# Antibody substitutions against an Mth938-like domain-containing protein

The target is an Mth938-like domain-containing protein from Hyphomicrobiales: MSHRGSLLCLPDGIWAWEITAAGMIDSASLARVAAQADRIDTLIIGTGGDVWIAPPSLRAGLREQKIVLDTMQTGPAIRTYNVMLGEGRRVAAALIAVP

The starting antibody Fv, numbered sequentially along each chain: VH: QVQLVQSGAEVKKPGSSVKVSCKASGGTFGVTAPGWVRQAPGQGLEWVGSVFPSLGILNYARKFQGRVTITADKSSNIAYMELTSLRFEDTAVYYCARQFGLFLIGGDFFIGLTPGVWGQGTTVTVSS VL: QSALTQPPSASGSPGQSVTISCTGTYNDIGDYNYVSWYQQHAGKVPKLMIFEDDVRRSGVPDRFSGSKSGNTASLTVSGLQAEDEADYYCSSSLEDHLYQVFGGGTKLTVL

Predicted structure:
């Protein structure tokens, strides 16, 4: 199974994500993550090729739902996601596609 | 952490069927049903198959085509592997395993089938 | 049937290094296939040791390492210890990502 474009990897499945650049990331674009917060301990955001610092309000909102946010470029994000999945951890990912 | 607990041992006659269950706790199976792997006595690991239930995609090893059905119930977090027309050589321990892996190739994301967390195994003995 | 070839056995003395090979066709082991390694002690459930060719699972000693070159993946166990005596299996996702395949297994004996 394959998907072209940005991706949300959640406990209930894999979803297309409308975000194409890190600057577009906000609480609305992560609504599906928030809806499943009780099944997620860690959210990994893959920011594509860009350096991006999550707004403090976004990080705080996720922490209120007991979700630890970790951000990095998409390549490293994929590797971290796979490591945590392989350990059986409750991890979700929001990944901006890169060519 | 996700744990997988399988149904108990089965003794079956040739020509009959077996249905092994696998329940996830502490998490979900993820986007696929668990993969199924078997091991005959004194033999190696052999992949049986898996499915992507939401997409209707069935990934069965060729030697099991037509005899195996893998299903999952997301609401109960229970998956099943049914093997029909049992033969003596189907005697094995059957494992379920939570699959994982994500790859990015040429702008496309691909879902991997790497067995990660394994169930305890279910011994199926085919005997007359 | 296994599409991946492993030596049926390997051995080494305590403290030595041993390398177990896993060879496939280009479509079985190549640039777009990730190799994993499993350890299975007698009577036990297989345990994932290495995935994505060379990534060690948490809790696996660093004396276990993986590599891939061409159509061959390798598991190296350095500083052999008695508890490393087990069967070792490689696996790969086939290029279409629809199937998984295991090697035939290697029985590692610590002399």
């Amino acid at each position: 199974m394959s998907h072209r474009g940005s991706l949300l990897c959640l406990p209930d499945g894999i979803w297309a994500w409308e975000i194409t650049a890190a600057g577009m990331i906000d609480s609305a674009s992560l609504a599906r993550v928030a809806a499943q917060a009780d099944r997620i301990d860690t959210l990994i955001i893959g920011t594509g090729g860009d350096v991006w610092i999550a707004p403090p309000s976004l990080r705080a909102g996720l922490r209120e739902q007991k979700i630890v946010l970790d951000t990095m470029q998409t390549g490293p994000a994929i590797r971290t996601y796979n490591v945590m999945l392989g350990e059986g951890r409750r991890v979700a990912a929001a990944l901006i596609a890169v060519p | 952490q996700v744990q997988l607990v399988q149904s108990g041992a089965e003794v079956k006659k040739p020509g009959s069927s077996v249905k092994v269950s696998c329940k996830a706790s502490g998490g979900t199976f993820g986007v696929t049903a668990p993969g199924w792997v078997r091991q005959a006595p004194g033999q190696g690991l052999e992949w049986v198959g898996s499915v992507f239930p939401s997409l209707g995609i069935l990934n069965y090893a060729r030697k099991f085509q037509g005899r195996v059905t893998i299903t999952a119930d997301k609401s109960s977090n229970i998956a099943y592997m049914e093997l029909t027309s049992l033969r003596f050589e189907d005697t094995a321990v059957y494992y379920c395993a939570r699959q994982f892996g994500l790859f990015l190739i040429g702008g496309d994301f691909f879902i991997g089938l790497t067995p990660g967390v394994w169930g305890q195994g279910t011994t199926v003995t085919v005997s007359s | 049937q296994s599409a991946l070839t492993q030596p049926p056995s390997a051995s080494g003395s305590p403290g030595q290094s041993v390398t177990i090979s896993c060879t496939g066709t280009y479509n079985d082991i190549g640039d777009y296939n990730y190799v994993s390694w499993y350890q299975q002690h007698a009577g036990k459930v297989p345990k994932l040791m290495i995935f994505e060719d060379d990534v060690r699972r948490s809790g696996v000693p660093d004396r276990f390492s993986g590599s891939k070159s061409g159509n061959t993946a390798s598991l190296t166990v350095s500083g052999l210890q008695a508890e490393d005596e087990a069967d070792y299996y490689c696996s790969s996702s086939l290029e279409d990502h629809l199937y998984q395949v295991f090697g035939g297994g290697t029985k590692l004996t610590v002399l």

None of these antibodies has been made or tested; all structures and binding effects are computed.

## Heavy-chain F to Y at position 100

Heavy-chain F100, in CDR-H3, rests against target N82, L85 and G86. What does adding a hydroxyl do?

Prediction: The mutant is predicted to bind much more weakly. No reliable pose emerges, so a lack of room for the hydroxyl is only a guess.

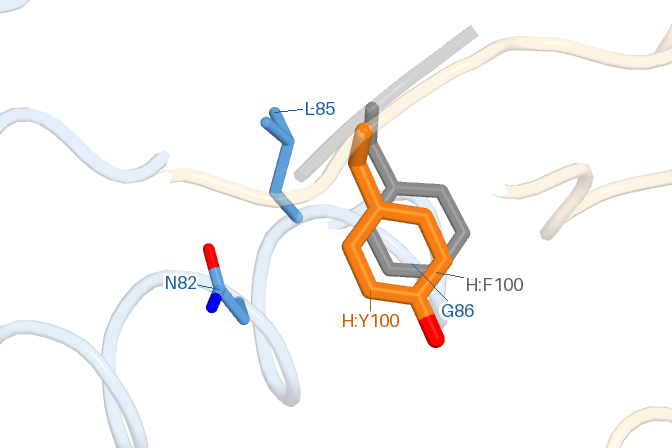
Heavy-chain F (gray) to Y (orange) at position 100, with target N82, L85 and G86 in blue. Only one of the repeated predictions is pictured each time, with dashes for its possible hydrogen bonds; only those that persist from model to model count as bonds in the text.

## Heavy-chain L to F at position 55

In CDR-H2, heavy-chain L55 contacts target M1. How does an aromatic ring compare?

Prediction: The modelled interface improves, making this the best design so far. The partner is still M1, whose flexible side chain may settle better against a flat ring.

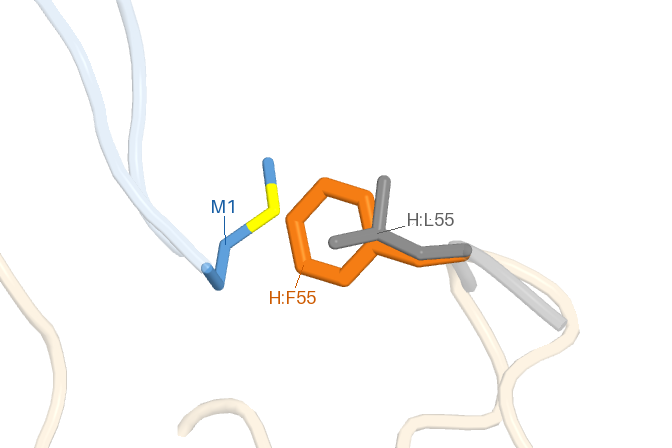
Heavy-chain L to F at position 55, beside target M1.

## Heavy-chain F to W at position 55

Heavy-chain F55 now lies against target M1. What if the ring grows?

Prediction: Modelled binding is about the same, and F55 stays. Tryptophan also reaches only M1, so its extra surface probably goes unused.

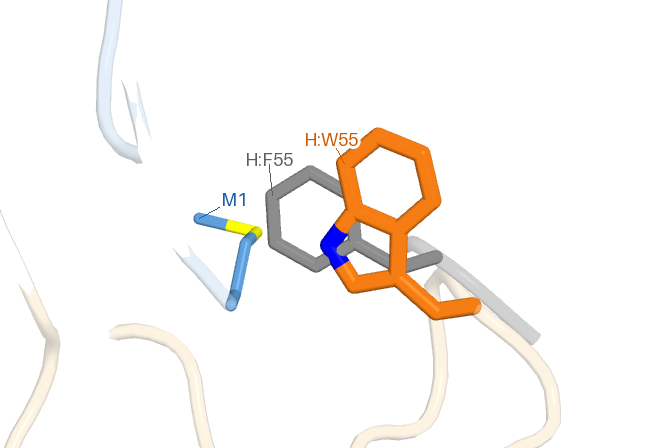
Heavy-chain F to W at position 55, beside target M1.

## Heavy-chain F to H at position 103

Heavy-chain F103 only grazes target N82. Does a polar ring matter here?

Prediction: The modelled interface fares about equally, so F103 remains. Histidine is just as peripheral, though heavy-chain L104 picks up target V98.

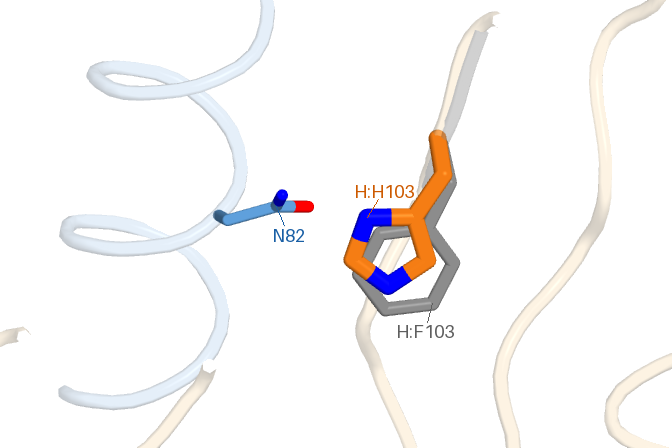
Heavy-chain F to H at position 103, near target N82.

## Heavy-chain G to Q at position 101 and F to I at position 109

Heavy-chain G101 skims target N82 and L85. Heavy-chain F109 sits among target L7, I78, L95 and A97, with a backbone hydrogen bond to H3. What happens when both change?

Prediction: The modelled interface deteriorates, and neither substitution is kept. Q101 contacts N82, while I109 keeps the backbone bond but loses A97. Heavy-chain F100 trades target N82 and G86 for I14 and Y81, and heavy-chain R98 loses its hydrogen bond to target L85. Either substitution could be responsible.

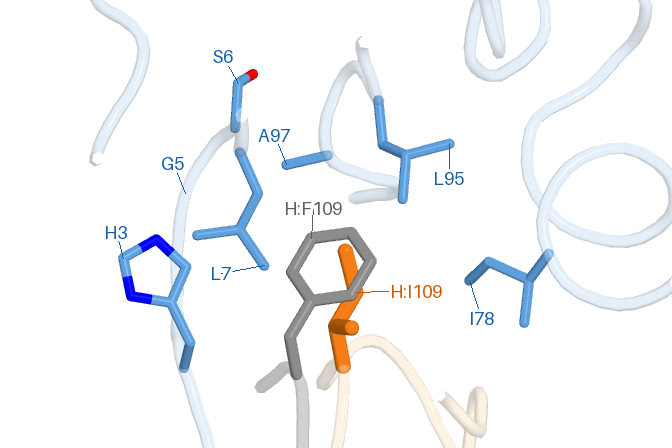
Heavy-chain F to I at position 109, among target H3, L7, I78, L95 and A97.

## Heavy-chain I to F at position 111

Heavy-chain I111 touches target M1 and I14, and its backbone hydrogen-bonds to that of M1. How does a larger hydrophobe fare?

Prediction: This mutant is predicted to bind more tightly and is carried forward. F111 gives up the backbone bond but adds target S2, H3 and L7, while heavy-chain F55 gains target I14. Broader packing plausibly outweighs the lost bond.

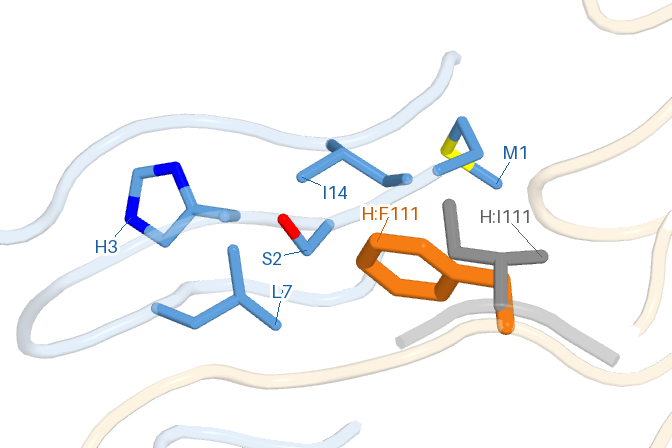
Heavy-chain I to F at position 111, with target M1, S2, H3, L7 and I14.

## Heavy-chain F to Y at position 110

Heavy-chain F110 leans on target S2. Does a hydroxyl suit that polar neighbour?

Prediction: Computed binding hardly moves, and F110 stays. Tyrosine meets S2 without forming a hydrogen bond, and heavy-chain R98 loses one to target R89.

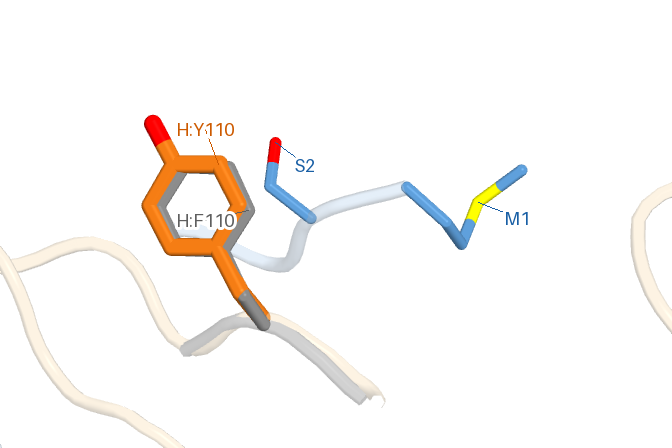
Heavy-chain F to Y at position 110, near target M1 and S2.

## Heavy-chain F to N at position 109

Heavy-chain F109 is surrounded by target G5, L7, I78, L95 and A97. What does a small amide do there?

Prediction: Much weaker binding is predicted, and no dependable pose is found. Asparagine probably covers too little of this greasy patch and sheds water without finding polar partners.

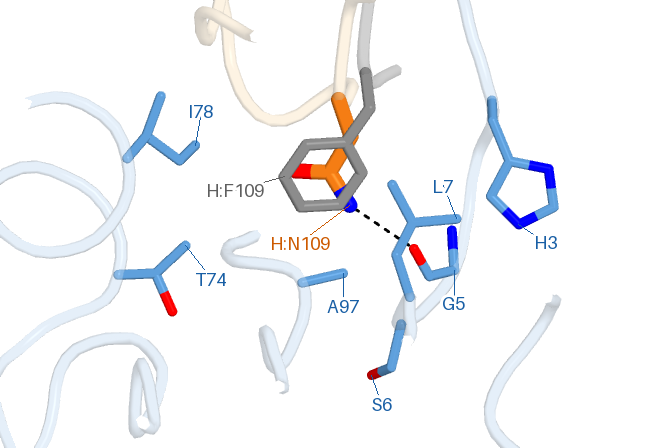
Heavy-chain F to N at position 109, among target H3, G5, L7, I78 and A97.

## Heavy-chain F to M at position 111

Heavy-chain F111 spans target M1, S2, H3, L7 and I14. How does a flexible side chain compare?

Prediction: The mutant is predicted to bind more weakly, so F111 remains. Methionine restores the backbone bond to M1 but, like isoleucine, touches only M1 and I14. The ring's reach again appears to matter more.

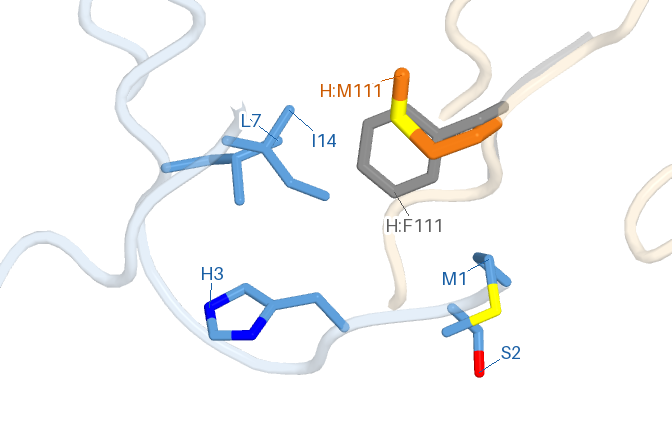
Heavy-chain F to M at position 111, with target M1, S2, H3, L7 and I14.

## Heavy-chain F to Q at position 110

Heavy-chain F110 contacts target S2. What follows from replacing its ring with an amide?

Prediction: There is little change in modelled binding, and F110 is retained. Glutamine merely brushes M1 and S2, and heavy-chain G107 loses backbone bonds to target G5 and V98. This ring seems dispensable.

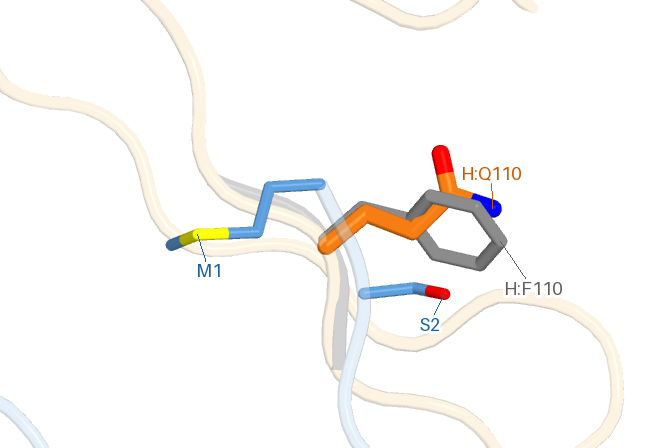
Heavy-chain F to Q at position 110, near target M1 and S2.

## Heavy-chain G to N at position 30 and V to N at position 31

In CDR-H1, heavy-chain G30 scarcely reaches target L10 and P11, while heavy-chain V31 contacts target C9 and I14. What do paired asparagines do?

Prediction: The modelled interface improves greatly, giving a new best design so far. N30 meets target D12, and N31 hydrogen-bonds to the L10 backbone while touching L10, G13 and I14. Heavy-chain S54 also gains a bond to the I14 backbone. Amides may suit this stretch's available backbone groups, but neither substitution can be credited alone.

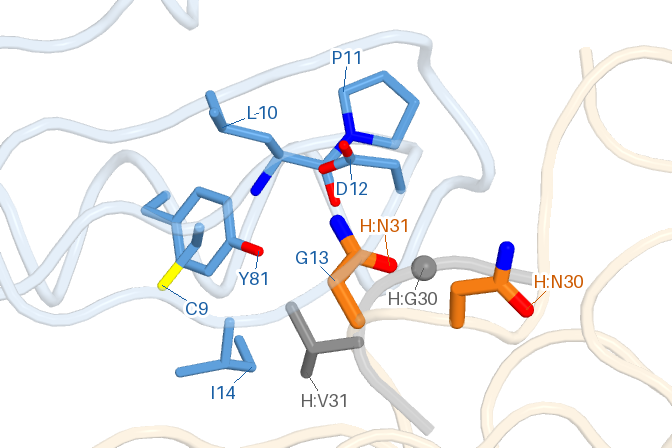
Heavy-chain G to N at position 30 and V to N at position 31, along target C9 through I14.

## Heavy-chain F to Y at position 110, revisited

Heavy-chain F110 still rests on target S2. Does tyrosine behave differently with the asparagines in place?

Prediction: Once more, predicted binding is essentially unchanged, and F110 stays. The contact remains S2 alone.

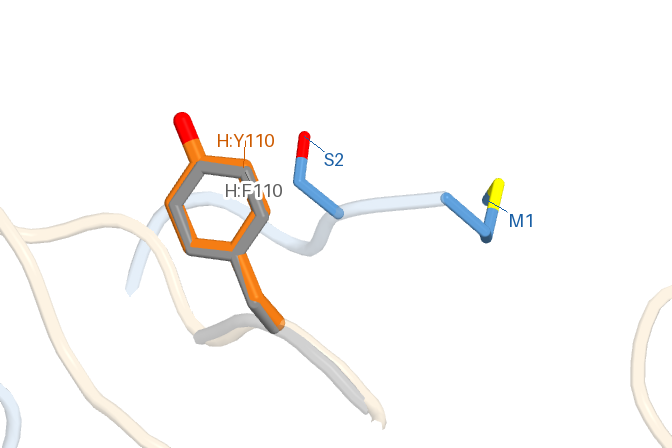
Heavy-chain F to Y at position 110, beside target M1 and S2.

## Heavy-chain F to L at position 52

Heavy-chain F52 now makes only glancing contact with target I14. What if it shrinks?

Prediction: The modelled interface deteriorates sharply. Leucine grazes target M1, while heavy-chain N30 loses target D12 and heavy-chain N31 loses target L10. F52, which is kept, may support the neighbouring loop.

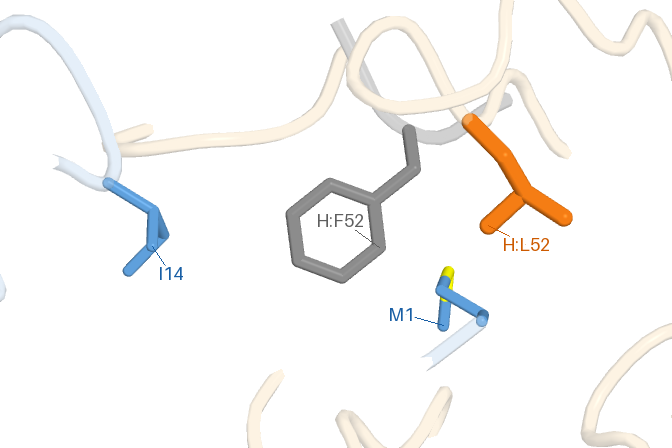
Heavy-chain F to L at position 52, near target M1 and I14.

## Light-chain R to Y at position 57

Light-chain R57 hydrogen-bonds to the backbone of target G86. How does tyrosine serve in its place?

Prediction: Binding is predicted to weaken, and R57 stays. Tyrosine keeps the bond and adds packing against G86, but hydrogen bonds from heavy-chain V2 to target G88 and heavy-chain T28 to target P11 disappear, suggesting a shifted pose.

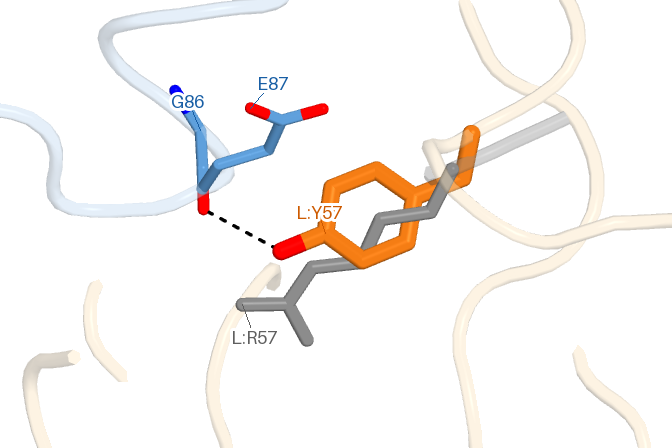
Light-chain R to Y at position 57, beside target G86 and E87.

## Heavy-chain G to N at position 116

Heavy-chain G116 lies just within reach of target G86. What does adding a side chain do?

Prediction: The mutant is predicted to bind far more weakly and is dropped. Asparagine still only skims G86. Heavy-chain N30 gains a bond to target P11, but heavy-chain V2 and T28 lose theirs to the target. Glycine's size or flexibility may help seat the antibody.

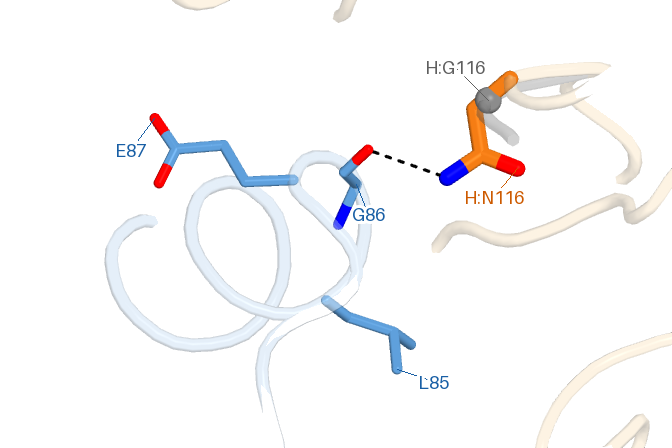
Heavy-chain G to N at position 116, near target L85, G86 and E87.

## Heavy-chain I to T at position 57

Heavy-chain I57 touches target M1. Does a smaller, more polar residue make a difference?

Prediction: Modelled binding holds roughly steady, and I57 remains. Threonine preserves the M1 contact, which may be all this position needs.

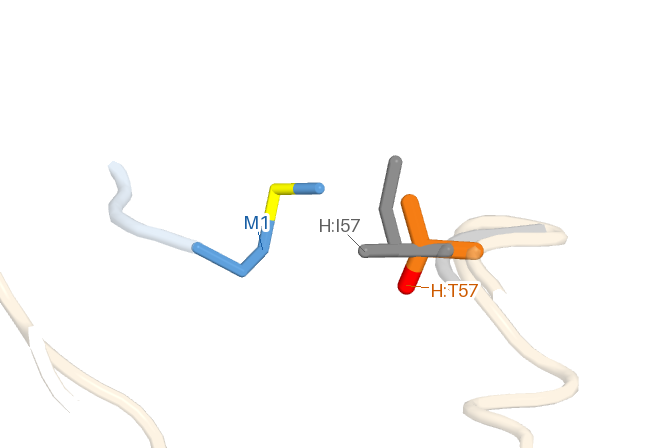
Heavy-chain I to T at position 57, beside target M1.

## What this target wants from a binder

The best design overall carries heavy-chain N30, N31, F55 and F111, and is predicted to bind much more tightly than the start: VH: QVQLVQSGAEVKKPGSSVKVSCKASGGTFNNTAPGWVRQAPGQGLEWVGSVFPSFGILNYARKFQGRVTITADKSSNIAYMELTSLRFEDTAVYYCARQFGLFLIGGDFFFGLTPGVWGQGTTVTVSS VL: QSALTQPPSASGSPGQSVTISCTGTYNDIGDYNYVSWYQQHAGKVPKLMIFEDDVRRSGVPDRFSGSKSGNTASLTVSGLQAEDEADYYCSSSLEDHLYQVFGGGTKLTVL

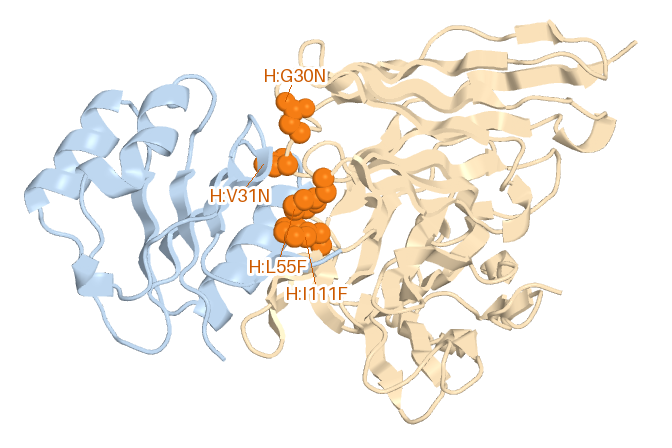
The final complex, with the target pale blue, the antibody pale orange and the changed side chains as orange spheres.

The predictions favor phenylalanines on the target's hydrophobic surface: heavy-chain F109 against L7, I78, L95 and A97, heavy-chain F111 across M1, L7 and I14, and heavy-chain F100 on the helix around L85. Beside target M1, heavy-chain position 55 prefers an aromatic ring, with F and W comparable. Along target L10 to I14, the favored partners are heavy-chain N30 and N31 together.

Heavy-chain positions 57, 103 and 110 tolerate the substitutions tried, without gain. On that chain, the predictions argue against tyrosine at 100, asparagine at 109, and isoleucine or methionine at 111. They also favor keeping light-chain R57 and heavy-chain F52 and G116. The last two hardly touch the target, yet may position the residues that do.